Interviewer: The target is an RNA polymerase sigma-70 region 2 domain-containing protein from a Poribacteria bacterium: MVDNVSINRQFVEADDEEKACELLFNTYHKSVFAKIDGMMRNHSDPAVDAEDITQETFIQAFKERKTLREPEKLRGWLLTIATNLTLNEIRNAKRRRQTGNSPLESLDNPSIGESEAPFATSLAETDAEQAEAIRYLVRQLLCLLQGKDRKVAELKIEEAEIEEIAETVGPNVEAVQKRWERILKVLIPIGCNLDALMNCLPEEKDRWIMERYLDEQPLSKIAKAIVGISRSKVEETVKRVIKQWKKAAKENPTDPVSAMVSNER

The starting nanobody, numbered sequentially, is: EVQLVESGGGLVQPGGSLRLSCAASGFFFNIYSMSWVRQAPGKGLEWVATISRFGGDTDYVDSVKGRFTISRDNAKKSLYLQMNSLRAEDTAVYYCAKDFGKYYGIDSRGQGTLVTVSS

Folding the sequences together gives this model.
């Protein structure tokens, strides 16, 4: 599913509320329902069904339309509303079952093993919430990715179908999925340890640069803010730090800070 | 679980000032952009201001530019809104929110804090 920029602009600019809502619904209803239905899978006894949440999504989208800042990103904005409404319902349904009997379900351990799963499972309360937290973490770290990795991550965040991603990036669905898994194995350790990785940078200038780069400021703007530094030097710093963090994450996913210290030289 | 607790609202005269605070917990605060949104009585949500995760980029709705200042303290996991030159139309419940950035909008928000500007 991709944005229909013409429809998005009509929605943002419309004076006729009924027409605007009709256009949005007709354009995106199937995609919104598919997202919600997929998220609701495996939840017994939901208080509301996926069509009810879909209808509420479009009602809420109209109420919140003044929160949309970039019309060309309306699809992602709309899916965020749908996701939040669905996660709230999944959480509320879980609480209704627990409140009725007051049994505390014992999840005695997170998934413990030699994989990266244990640190990933600490991000959220449910599998659905964890998947969305991971997607958000990747969004916040897109600036660390380039080339095919960045393109796959962008399409995954926008919830493109895996077949569409494979057609765009190639070579096939399996290769795209393996690439996505490799992306996560790098970005999740970095995201979960970002404050510590920033504090490990040996120079305050490097931290100052990376803070602004992670905030997606252009390299030229970052350079202008520091007396005596070129855009080229800022770019060199960013590339070096990113390379160091990616290497550390691959070497010690549960404690990339430790790997970072040993790789400083 | 994500928790966002707003405070600092109250009754103020036009032209006055207030400073709103938001205490955040239950998520990795430092990787999120954060926003203030508001809801005037009987109206929908309106985005007010956003600040990037390290504070290097801020943006405001036109009606509050020059009057409101968003800030954050990552060490304290706190978000702030300094509101100056308040007007009657600023009367609303103000919510602190996690933000997916300028491209994907608002995620979770708190229970809100009421700001009333008496005319």

Designer: Every structure and effect on binding here is computed, not measured.

Interviewer: Binder T50, in CDR2, hydrogen-bonds to target R69. Would you expect T50Q to help engagement?

Designer: No, predicted engagement seems unaffected. Glutamine keeps the bond to R69 and apparently adds little, so threonine stays.

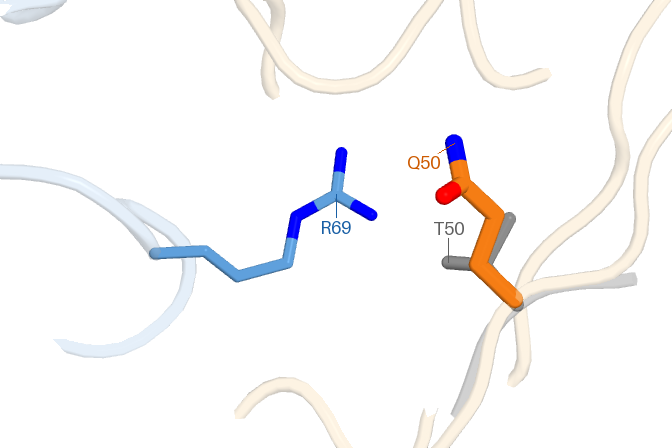
T50Q beside target R69, with the old side chain gray, the new one orange and target residues blue. In every panel, a dashed line is a polar contact in that particular model; a bond that most other predictions lack is treated as absent in the text.

Interviewer: K102, in CDR3, only grazes target R69 and E70. I'm considering ordering K102Y. Does it bind better or worse than the starting design?

Designer: Neither, it's predicted to be about the same. Tyrosine lies against target K73, G76 and W77 and hydrogen-bonds to R139, but binder L45 loses its backbone bond to target K63. Gains and losses may cancel, and lysine stays.

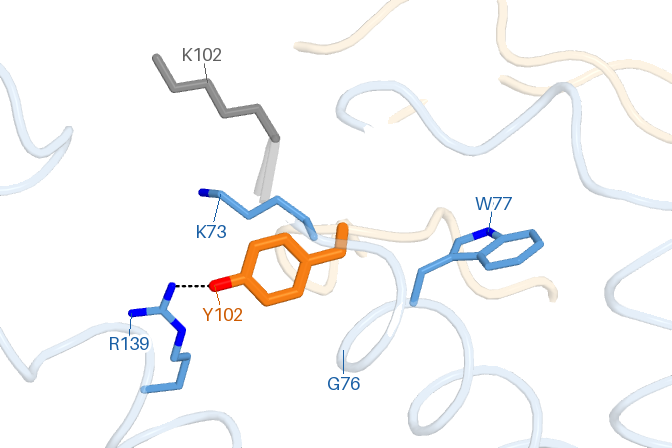
K102Y near target K73, G76, W77 and R139, with the old binder laid onto the new pose.

Interviewer: I31, in CDR1, rests against target L137 and L194. Is it correct that I31F outperforms the starting design?

Designer: No, modelled performance is on par. The ring also reaches target Y136, Q140 and L141, so contacts alone don't explain the tie. Isoleucine stays.

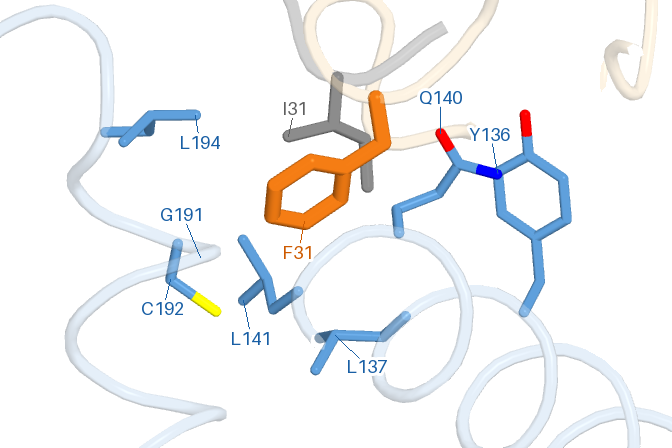
I31F among target Y136, L137, Q140, L141 and L194.

Interviewer: Binder R53 touches target L214 and hydrogen-bonds to the backbones of Q140 and L214, while its own backbone bonds to target D215. Binder K102 makes only glancing contact. Is R53F+K102D neutral for binding?

Designer: No, it's predicted to be detrimental, and no reliable pose emerges. Phenylalanine cannot supply arginine's side-chain hydrogen bonds, though either mutation could be responsible.

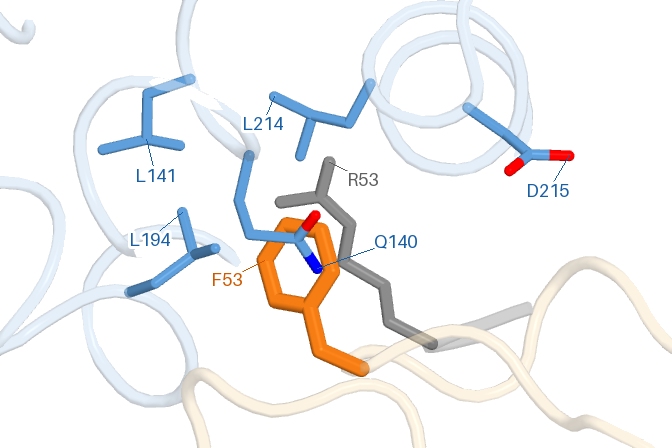
R53F near target Q140, L214 and D215.

Interviewer: Binder N30 touches and hydrogen-bonds to target D195, and binder S52 does likewise with target D215. If built, would N30S+S52W beat the starting design?

Designer: Probably not; it's expected to fall short. Its placement is uncertain. Tryptophan may crowd D215, or the shorter serine may miss D195, but I can't separate the two.

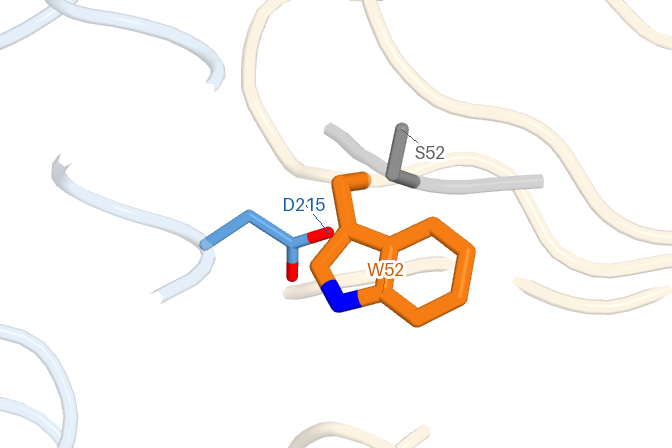
S52W beside target D215.

Interviewer: Back to binder R53, which holds the target backbone at Q140 and L214. Would you expect R53Y alone to help engagement?

Designer: No, it's predicted to hinder it severely, leaving no dependable pose. Arginine's long, flexible side chain ends in hydrogen-bond donors suited to backbone carbonyls, and a rigid ring probably cannot reproduce that arrangement. That fits the earlier phenylalanine mutant too.

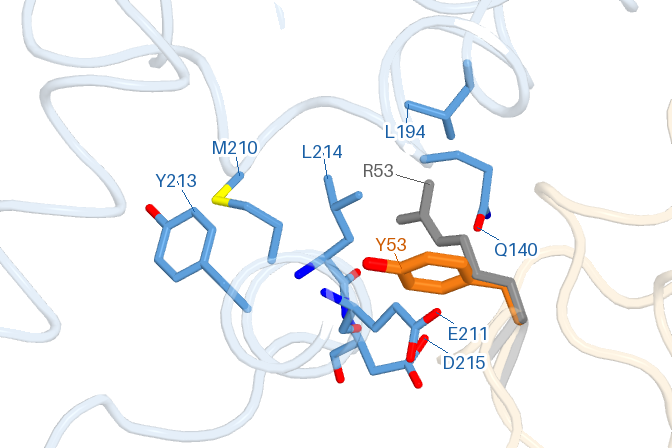
R53Y laid onto the earlier design's pose, near target Q140, L214 and D215.

Interviewer: Binder F54 sits against target E211, L214 and D215, its backbone bonded to D215. Before I order F54R, does it bind better or worse?

Designer: Worse; predicted binding drops, and the mutant can't be placed with confidence. The nearby acids make a positive charge look attractive, but this spot may depend more on nonpolar packing.

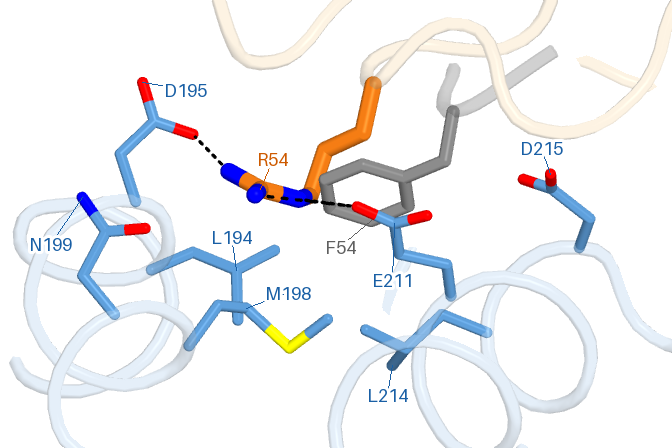
F54R near target L194, M198, E211, L214 and D215.

Interviewer: Binder N30 and D107 hydrogen-bond to target D195 and N84, respectively. Is it fair to say N30D+D107Y outperforms the starting design?

Designer: No, it underperforms in the predictions, with no trustworthy pose. Aspartate may repel D195, and tyrosine may disrupt the bond to N84. Either could account for it.

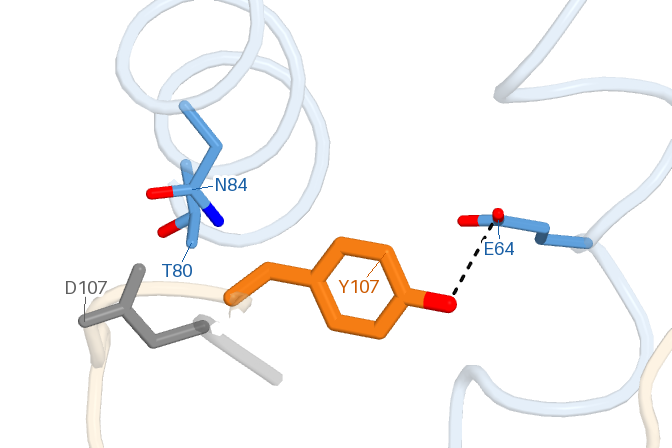
D107Y near target E64, T80 and N84.

Interviewer: F28, in CDR1, contacts target L123 and C192, while Y103, in CDR3, contacts target E70, K73 and R139. Is F28I+Y103D a neutral change?

Designer: No, it's predicted to be beneficial and becomes the best design so far. Isoleucine keeps the ring's partners and adds target F119, while aspartate forms a salt bridge with K73. Both the nonpolar fit and the charge pairing plausibly help, but neither can be credited alone.

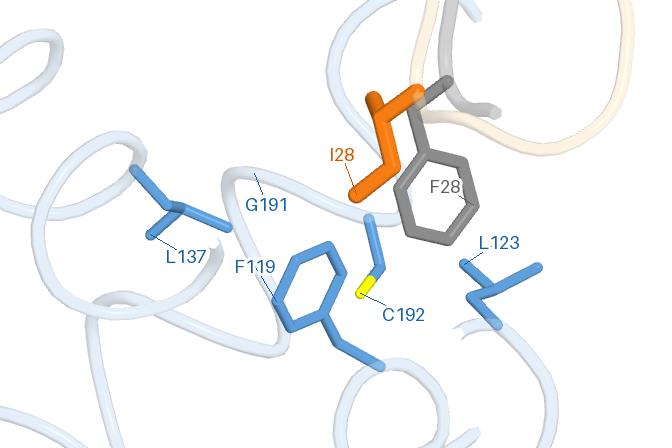
F28I among target F119, L123 and C192.

Interviewer: In that design, binder F54 nestles among target L194, M198, E211, L214 and D215. Would adding F54N beat it?

Designer: Probably not; it's expected to fall far short. There is no reliable pose, but small, polar asparagine would presumably cover the leucines and methionine poorly.

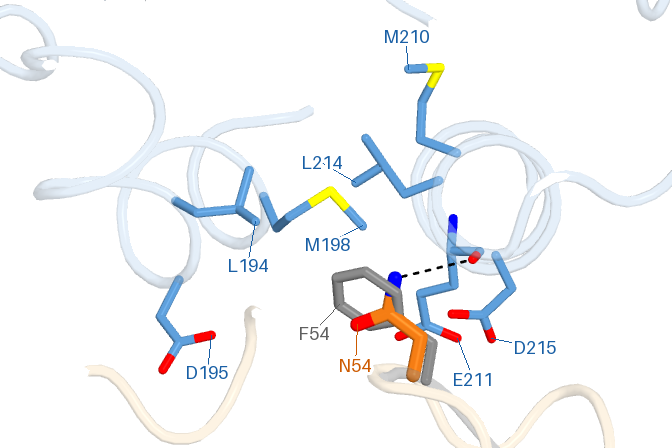
F54N near target L194, M198, E211, L214 and D215.

Interviewer: Binder T50 still hydrogen-bonds to target R69. Would you expect T50D to help?

Designer: No, it should hinder engagement, according to the prediction. Aspartate makes a salt bridge with R69, but binder D99 loses its own, and contacts with target F119 and T67 disappear. The acids may compete for one arginine, a problem neutral threonine and glutamine would avoid.

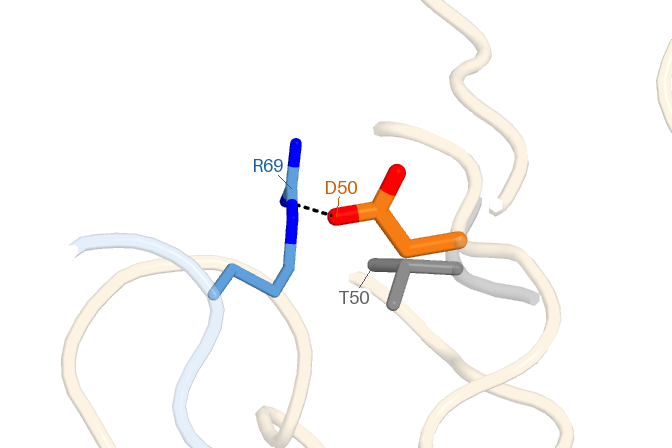
T50D beside target R69.

Interviewer: Binder I31 now touches target Y136 and L137. If I order I31L, does it bind better or worse than the best design so far?

Designer: Better; predicted binding improves, so I31L joins F28I+Y103D. Leucine settles against target L137 and L141. It is the same size as isoleucine, and larger phenylalanine brings no gain in the starting design, so shape probably matters more than bulk.

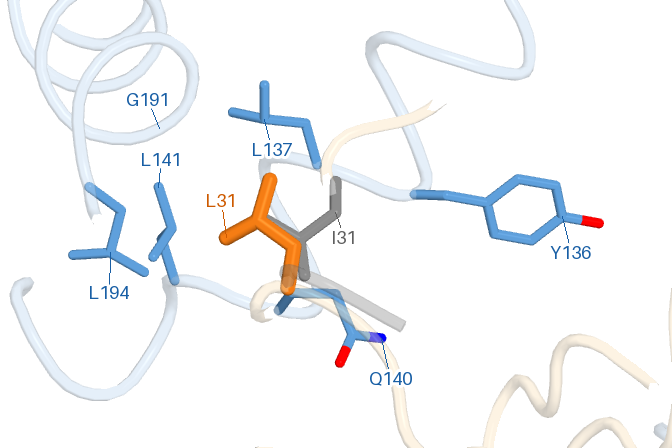
I31L among target Y136, L137 and L141.

Interviewer: With binder L31 against those leucines and binder D107 bonded to target N84, is it correct that L31Y+D107W outperforms the best design so far?

Designer: No, it's computed to underperform badly. Tyrosine touches target F119, L137, G191 and L194 and bonds to the backbones of G191 and C192, but leaves L141. Tryptophan touches N84 without the hydrogen bond, and the framework loses contacts with target K63 and K66. The added bulk may shift the binder, though neither mutation can be singled out.

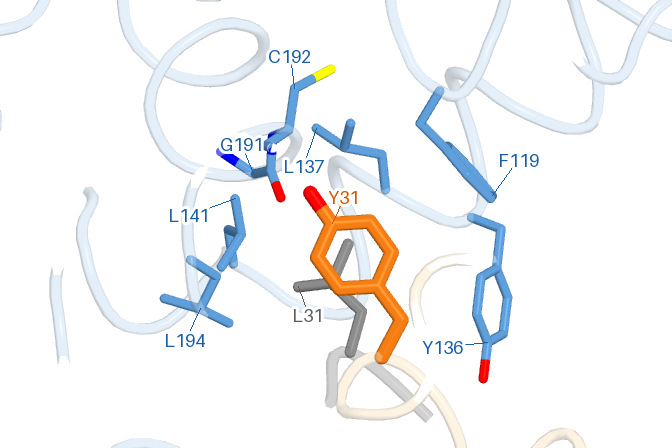
L31Y near target F119, L137, L141, G191, C192 and L194.

Interviewer: Binder F54 still lies against target E211, L214 and D215. Is F54H, which keeps a ring, neutral?

Designer: No, it's predicted to be highly detrimental. Histidine touches target L194, E211 and L214, but the backbone bond to D215 goes, as does binder G101's bond to target R69. Taken with arginine and asparagine, this suggests the position needs phenylalanine's hydrophobicity.

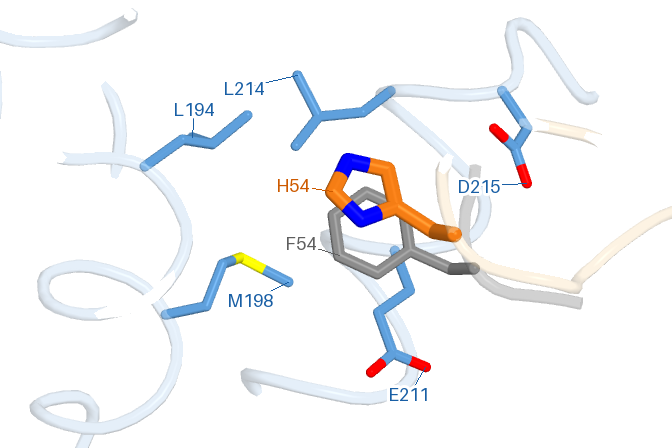
F54H near target L194, E211, L214 and D215.

Interviewer: G56, in CDR2, offers only a backbone hydrogen bond to target D215. Assuming G56M were built, would it beat the best design so far?

Designer: Most likely, yes; predicted binding improves, and the mutation is kept. Methionine retains that bond and lies along target R212, D215 and Q217, while binder G55 gains a backbone bond to D215. Elsewhere, CDR3's hydrogen bonds rearrange, with D107 losing its bond to target N84, and binder R109 loses its salt bridge to target E64. Covering surface that glycine leaves bare probably outweighs those losses.

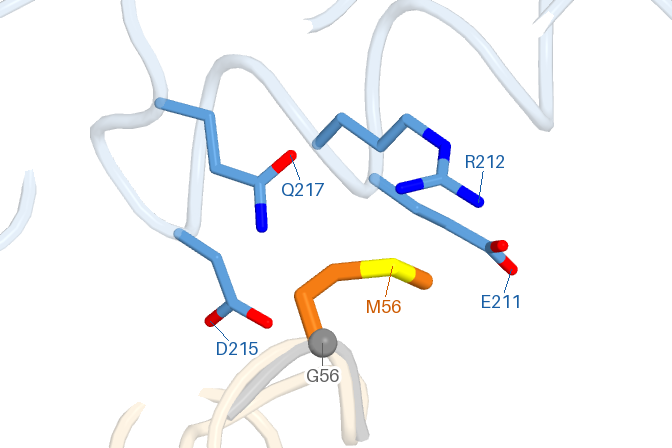
G56M near target E211, R212, D215 and Q217.

Interviewer: Which design is best overall?

Designer: The one carrying F28I+I31L+G56M+Y103D, which has a confidently modelled interface and is predicted to bind far better than the start: EVQLVESGGGLVQPGGSLRLSCAASGFIFNLYSMSWVRQAPGKGLEWVATISRFGMDTDYVDSVKGRFTISRDNAKKSLYLQMNSLRAEDTAVYYCAKDFGKDYGIDSRGQGTLVTVSS

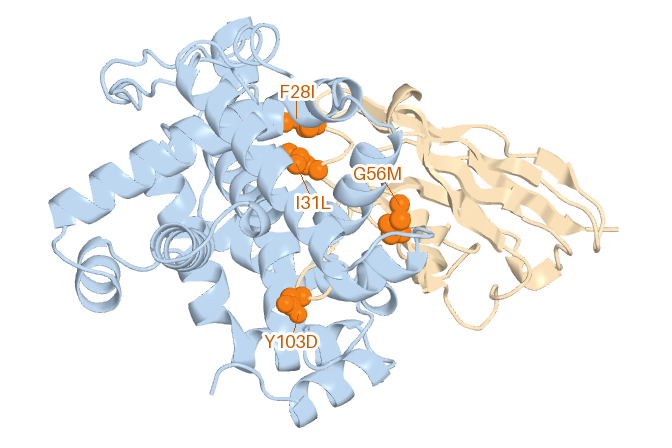
The final complex, with the target pale blue, the binder pale orange and side chains that differ from the start as orange spheres.

Interviewer: So what does this target want from a binder?

Designer: The predictions favor a CDR2 gathered around target D215, bonding to it through S52 and the backbone of residues 53 to 56. That loop does best with arginine at 53 to reach the target backbone, hydrophobic phenylalanine at 54 and methionine at 56.

In CDR1, they favor leucine at 31 against target L137, with N30 bonded to target D195. Isoleucine at 28 is favored jointly with CDR3's aspartate at 103, which pairs with target K73. Binder T50 and D99 hold target R69, while framework L45 and W47 bond to the target backbone at K63 and K66.

They argue against polar replacements at binder position 54, aromatic rings at 53 and an acid at 50. Bulky rings at 52 or 107, tyrosine at 31 and changes at 30 are also suspect, though that evidence comes only from paired mutations. Extra contacts alone are not enough: the predictions favor side chains that fit the local shape and leave the bonds around target D215 and R69's salt bridge to binder D99 intact.